Minibinder designs against a bacterial NlpC/P60 domain-containing protein

The starting design is a helical minibinder of 66 residues: RTLEEAKEIAKKNPLAKKLFKHHLSYFEFDVELLKRKGKATKEELQKAFDRFIDDFFDAVEYYVLR

Its target is a bacterial NlpC/P60 domain-containing protein, possibly a single domain of it: MDDVFRTYLDPAFRYEWSRGPARVASRAEALRGGLNCVALAHLVLQDLFGHRLPASLRSLEMFRDRAHFEPVPAQARPRAGDLVWFGVADPPVPPEEFVPRYRDGELLNFRDFAVNHVAIHTGDRVGDDFLLLHASSTEGTNALWPLRRFADYPRYARTYGIRRLRAPLRRHER

This is the structural model for those sequences.
């Protein structure tokens, strides 16, 4: 497991729903005020690959993004930094039919969107499962969960897709 | 716009029923976060409930009633 993932496991991190990438720009800010799952993904990818994602890429925008991310087939070998997107099993509106409504730059109907959580592949396994880092509202802090554990929670019961930062953007890691 | 009205709409329309369950689960999530922070006051619980009602009726207007 890359040391970047370990730096985000400090027990001082707190889960804060309202503190996404627009409010949290650094690990230090996340430690002071908490973060949500999308903010953690931004910070981990920035530390792992040296690429700062635009703060406008929140969960809807990241999941749909084709400029920074490529889809990863479910059967492909995961890599450290791959994003796994979760949501409810039977959403009222399929994610492909969701129409965002913005007011003054704010997404008013985010809660209608089926995809509601993201975790990051560490590249490590626990037994025959994959080990993911996420900002966990359940744990109240950042946590490592086996991928299969997410299905025990109705809010995370369905995996909607895996996204990988495109290769040219990963070059800044080195 | 009341909980009783929301329940009546949800009974009559399958998509509205799904939206009701969906937004109710967000209310439960908001309540759990408030409790974890020690902030589950009557005022904060009422705000979370009002958000649930607003979100449900806004979604019904957009997806069901159009």
């Amino acid at each position: 497991m890359d040391d970047v993932f370990r730096t985000y496991l400090d027990p001082a991190f707190r889960y804060e729903w309202s503190r996404g990438p627009a409010r949290v720009a650094s690990r230090a800010e996340a430690l002071r005020g908490g973060l949500n799952c999308v903010a953690l993904a931004h910070l981990v990818l920035q530390d792992l690959f040296g690429h700062r994602l635009p703060a406008s890429l929140r969960s809807l925008e990241m999941f749909r993004d084709r400029a920074h991310f490529e889809p990863v087939p479910a059967q492909a070998r995961p890599r450290a930094g791959d994003l796994v997107w979760f949501g409810v099993a039977d959403p009222p509106v399929p994610p492909e039919e969701f129409v965002p409504r913005y007011r003054d730059g704010e997404l008013l109907n985010f809660r209608d969107f089926a995809v509601n959580h993201v975790a990051i592949h560490t590249g490590d396994r626990v037994g025959d499962d994959f080990l993911l880092l996420h900002a966990s509202s359940t744990e109240g802090t950042n946590a490592l969960w086996p991928l299969r554990r997410f299905a025990d929670y109705p809010r995370y019961a369905r995996t909607y897709g895996i996204r990988r930062l495109r290769a040219p953007l990963r070059r800044h890691e080195r | 716009r009341t909980l009783e009205e929301a329940k009546e709409i949800a009974k009559k329309n399958p998509l509205a029923k799904k939206l009701f369950k969906h937004h109710l689960s967000y209310f439960e999530f908001d309540v759990e976060l408030l409790k974890r922070k020690g902030k589950a006051t009557k005022e904060e619980l009422q705000k979370a409930f009002d958000r649930f009602i607003d979100d449900f009726f806004d979604a019904v207007e957009y997806y069901v009633l159009r």

Binder helix 2 supplies most of the interface. L15, K18, L19 and H22 gather around target P92, while H22, H23, Y26 and D30 engage target R111, and F29 and R36 reach the loop carrying target S137. From helix 3, Y62 and Y63 meet target V93, V99, R101 and D112. All structures and binding effects described here are computed predictions, not laboratory measurements. Each design is compared with its parent, the best design up to that point.

1. R51E reverses a charge on binder helix 3, where R51 lies near the similarly positive target R111. The design is predicted to bind worse and is set aside. E51 finds no stable partner, although binder K18 gains a hydrogen bond to the backbone of target P91. Removing the apparent repulsion yields no salt bridge, and the contacts leave the loss unexplained.

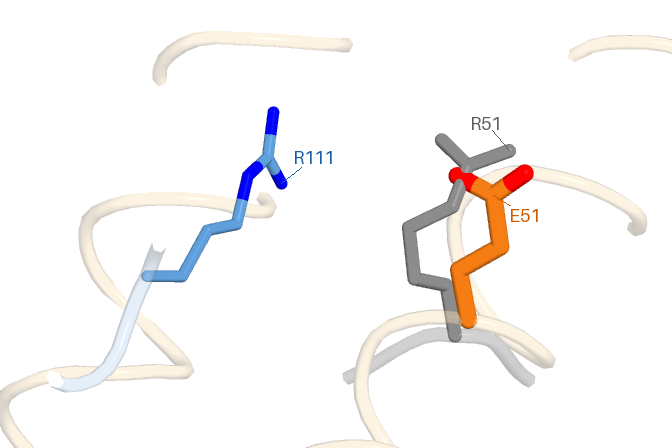
R51E beside target R111, with the old side chain in gray, the new one in orange and target residues in blue. The close-ups each come from a single predicted structure, whose polar contacts are dashed; only those that persist from model to model count as bonds in the text.

2. L15I+H22F changes two helix 2 residues that rest on target P92; H22 also hydrogen-bonds to the backbone of target R111. The predicted loss is large, and the parent stays. The binder can no longer be placed reliably on the target. Phenylalanine cannot make the histidine's hydrogen bond, which may matter, but neither replacement is tested alone.

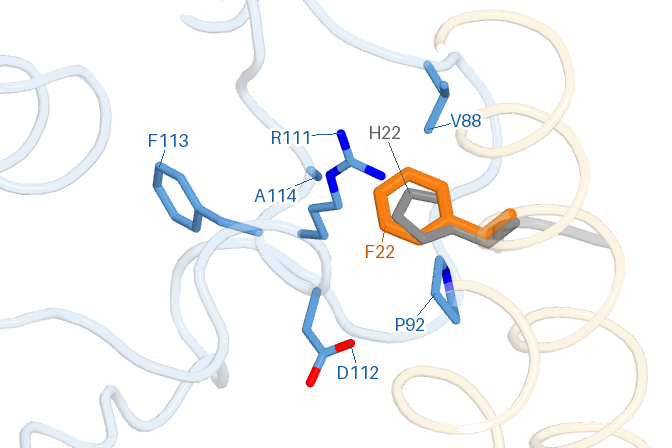
H22F among target V88, P92, R111, D112, F113 and A114.

3. Y62V shrinks a helix 3 side chain that lies against target V99 and R101. Predicted affinity increases, and this design becomes the parent. V62 keeps both contacts, while neighbouring Y63 leaves target D112, settles against target V99 and hydrogen-bonds to its backbone. The smaller residue probably gives Y63 room to approach this loop.

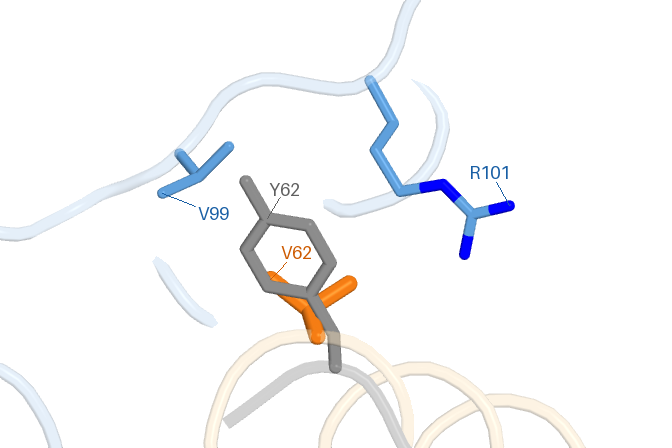
Y62V with target V99 and R101.

4. S25E puts an acid on helix 2 where serine only grazes target R155. Predicted binding is about the same, so the parent is kept. E25 forms no lasting contact, and binder F29 and K37 lose their respective contacts with target S137 and E16. A nearby arginine is apparently not enough to secure a salt bridge.

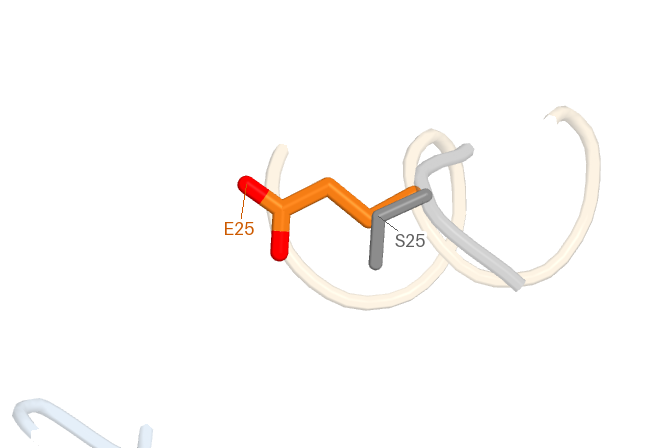
S25E, with no target residue near enough to be drawn.

5. L19F+Y26W enlarges two helix 2 residues: L19 touches target P92, and Y26 lies against target R111 and R155. The design is predicted to bind more tightly, and both replacements are carried forward. F19 spans target P92, V93 and D112. W26 retains both arginines, adds target N116 and hydrogen-bonds to the R111 backbone. The larger rings plausibly cover the surface more fully, though their separate contributions are unknown.

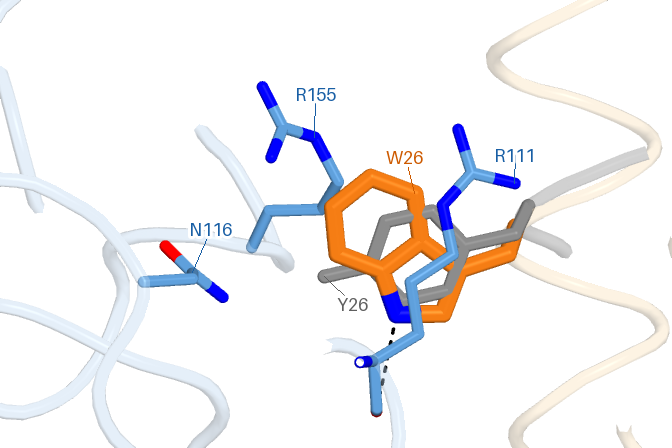
Y26W with target R111, N116 and R155.

6. L33E replaces a helix 2 leucine that, in the parent, just brushes target S137. Predicted affinity hardly moves, and the replacement is not kept. E33 makes the same marginal contact, while binder R36 loses its hydrogen bond to the backbone of target T138. This position seems peripheral enough to accept either a hydrophobic or a charged side chain.

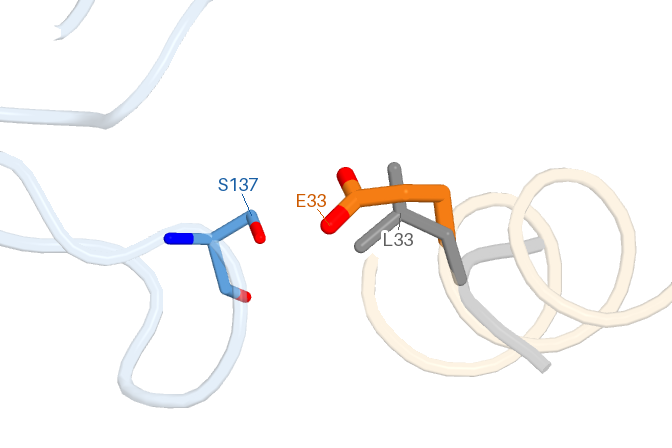
L33E next to target S137.

7. L15M+D30E alters two helix 2 residues, the leucine on target P92 and the aspartate paired with target R111. The modelled interface deteriorates sharply, and the parent stands. M15 loses steady contact, E30 keeps the salt bridge, and binder D55 and D58 gain bridges to target R111 and R101, respectively. Lost packing on the proline may outweigh the added charge pairs, but the longer acid could also be responsible.

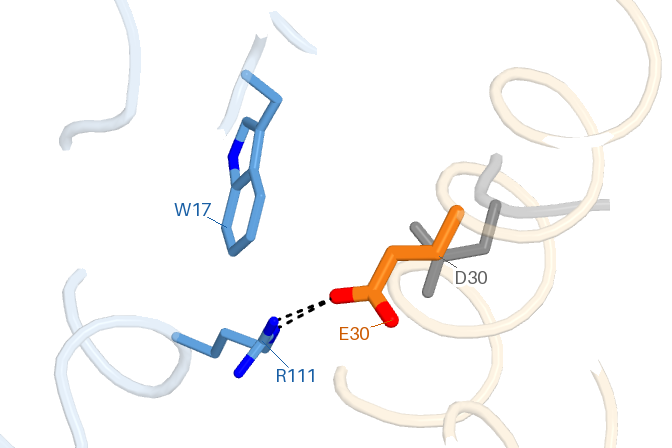
D30E with target W17 and R111.

8. F19K exchanges the helix 2 ring covering target P92, V93 and D112 for a flexible, positive side chain. A large predicted loss follows, so F19 stays. K19 still touches P92 and D112 and forms a salt bridge with the latter, but it misses V93. The charge pair seems a poor substitute for a ring on this largely nonpolar patch.

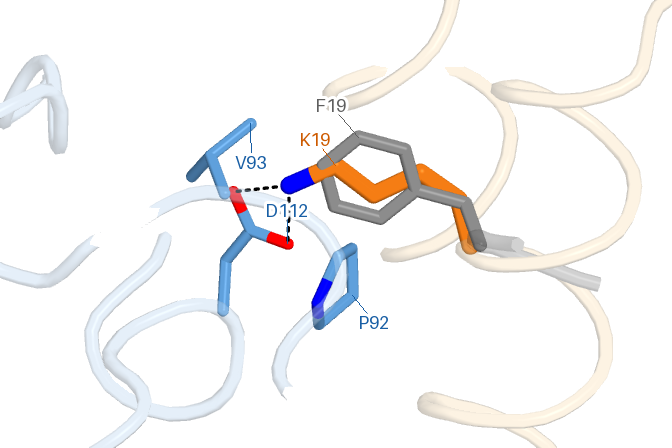
F19K with target P92, V93 and D112.

9. A59N introduces a larger, polar residue on helix 3, where alanine scarcely reaches target D112. The design is predicted to bind much more weakly and is dropped. N59 hydrogen-bonds to D112, but binder F19 loses that residue and binder V62 separates from target V99 and R101. The extra bulk probably disturbs the fit on both helices.

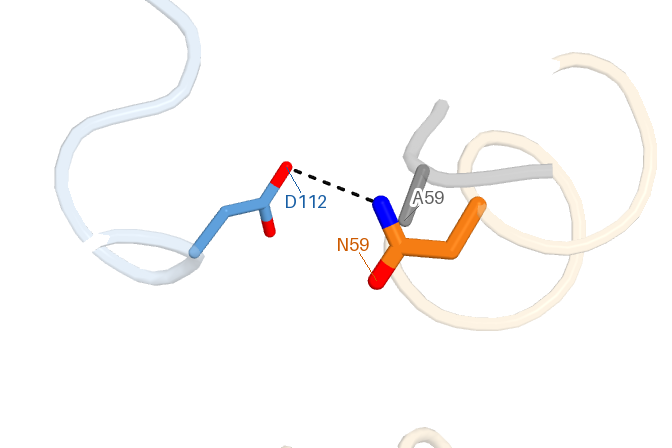
A59N beside target D112.

10. F29Q removes a helix 2 ring that rests against target S137 and R155. There is no clear predicted gain or loss, and the parent is retained. Q29 lies against target P154 and R155, while binder W26 and R36 lose hydrogen bonds to the backbones of target R111 and S137, respectively. Glutamine's packing may compensate, suggesting that a ring is not essential here.

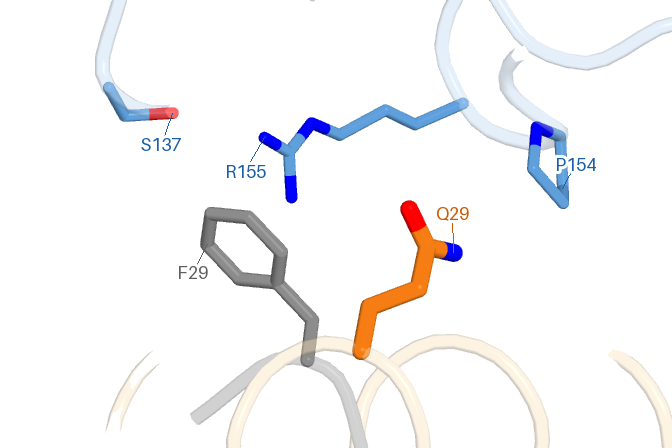
F29Q with target S137, P154 and R155.

11. E28K reverses the charge of a helix 2 residue that has no persistent contact with the target. The design is predicted to bind about as well as the parent, which remains in place. K28 likewise finds no partner, probably because this position lies outside the interface.

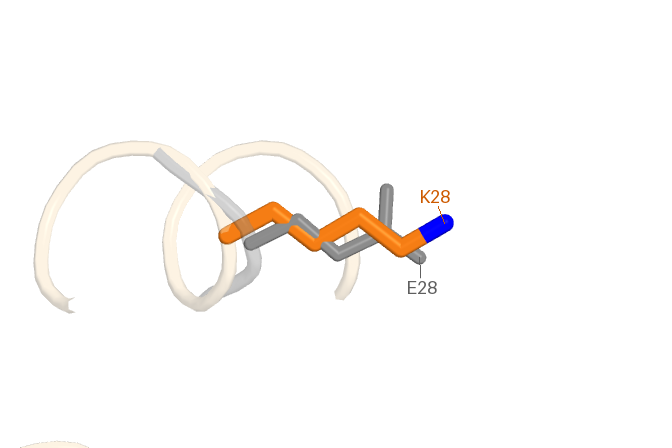
E28K, with no target residue within drawing distance.

12. F19Y+R66L adds a hydroxyl to the ring on target P92, V93 and D112, and replaces the binder's terminal arginine, which skims target V99. Predicted affinity decreases steeply, and neither replacement is kept. Y19 misses V93, and L66 makes no stable contact. Binder V62 loses target V99, while Y63 loses its packing on V93 and V99 and gains a hydrogen bond to target N109. The hydroxyl may suit the nonpolar patch poorly, although R66L cannot be ruled out as a cause.

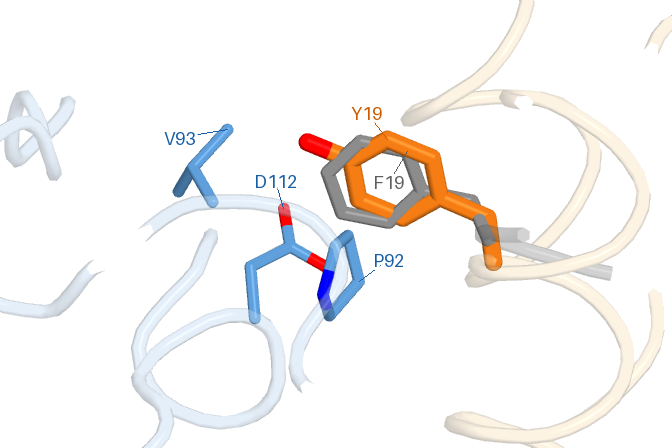
F19Y with target P92, V93 and D112.

13. W26E substitutes an acid for the helix 2 tryptophan that contacts target R111, N116 and R155 and hydrogen-bonds to the R111 backbone. The design is predicted to bind far worse, so W26 remains. E26 forms salt bridges with both arginines. They seem better served by a broad ring lying against them than by an opposite charge, which is costly to strip of water.

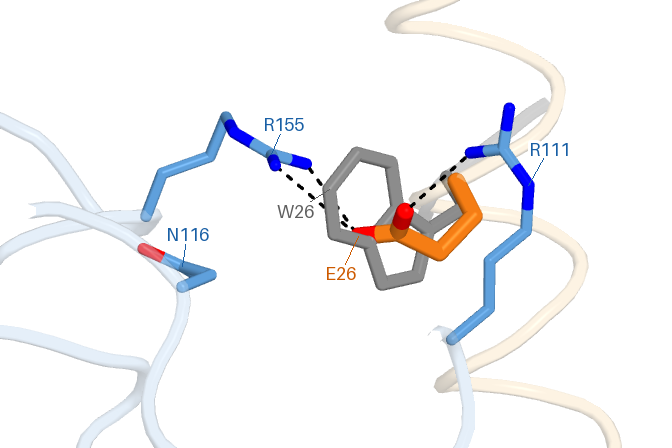
W26E with target R111, N116 and R155.

14. D58I places a hydrophobic side chain on helix 3, where aspartate makes only glancing contact with target R101. The modelled interface improves, and this design becomes the parent. I58 sits against target L108, although binder W26 loses its hydrogen bond to the target R111 backbone. The new nonpolar contact is the likely source of the gain.

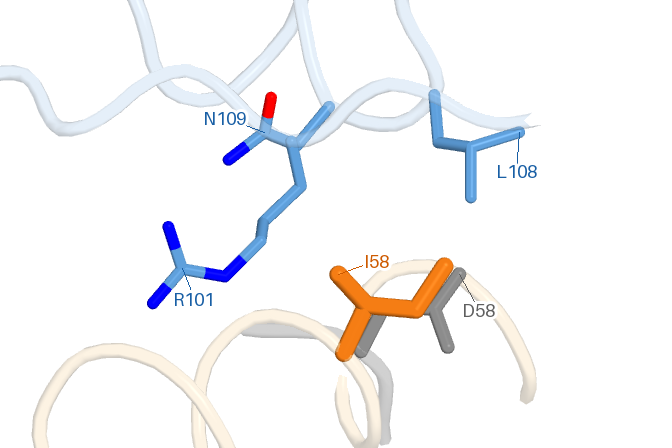
D58I with target R101, L108 and N109.

15. R51K conserves the positive charge of a helix 3 residue that, in this parent, leans against target R111. Predicted affinity is essentially unchanged, and R51 stays. K51 reproduces the contact, with the like charges still close. Taken with R51E, this suggests that a long basic side chain is acceptable here despite the apparent repulsion.

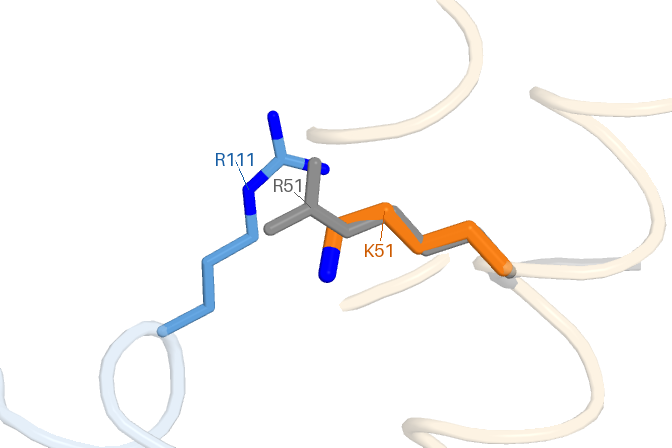
R51K beside target R111.

16. H22I+F29K changes two helix 2 residues: H22 touches target P92 and hydrogen-bonds to the target R111 backbone, and F29 rests on target R155. The result is a predicted loss, and the parent is kept. I22 holds P92 without the hydrogen bond, and K29 has no steady partner. Binder F19, H23 and W26 also lose packing on target V93, R111 and R155, respectively. The missing hydrogen bond, repulsion between K29 and R155, or both could loosen the helix.

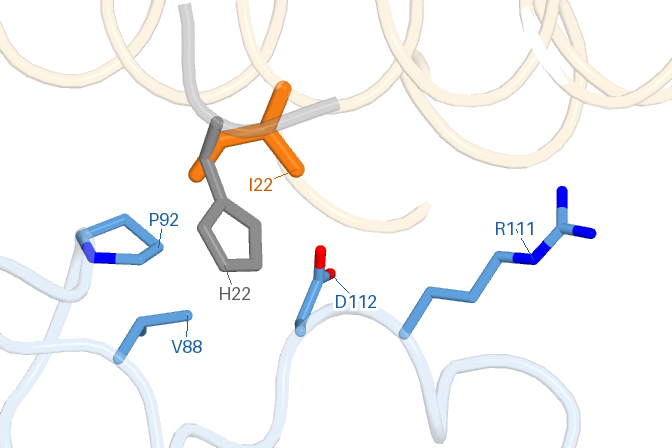
H22I with target V88, P92, R111 and D112.

The best design overall is design 14, which carries L19F+Y26W+D58I+Y62V: RTLEEAKEIAKKNPLAKKFFKHHLSWFEFDVELLKRKGKATKEELQKAFDRFIDDFFIAVEVYVLR

It is predicted to bind far better than the starting design, and its interface is modelled with confidence.

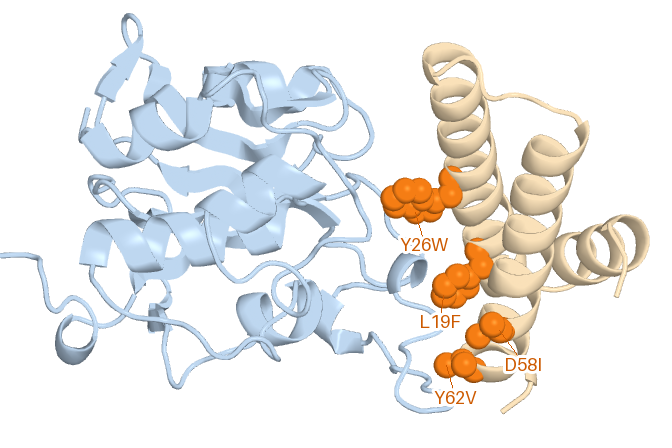
The whole final complex, with the target in pale blue, the binder in pale orange and the side chains of L19F+Y26W+D58I+Y62V as orange spheres.

Against this target, the predictions favor close packing supported by hydrogen bonds to the backbone. On binder helix 2, they favor phenylalanine at 19 over target P92 and V93, and tryptophan at 26 against target R111 and R155. These two enter together, but changing either alone to a charged residue brings a large predicted loss. L15 and H22 are prudent to keep, although they are only replaced in paired edits. H23, D30 and R36 supply polar contacts whose individual worth is untested.

On binder helix 3, the predictions favor a hydrophobic residue at 58 for target L108, a small one at 59, and a compact valine at 62, which appears to let Y63 reach target V99. Binder positions 25, 28, 29 and 33 tolerate the single replacements tried without a predicted gain, and position 51 accepts arginine or lysine. The changes to avoid are an acid at 51, polar bulk at 59, and trading the rings at 19 or 26 for salt bridges.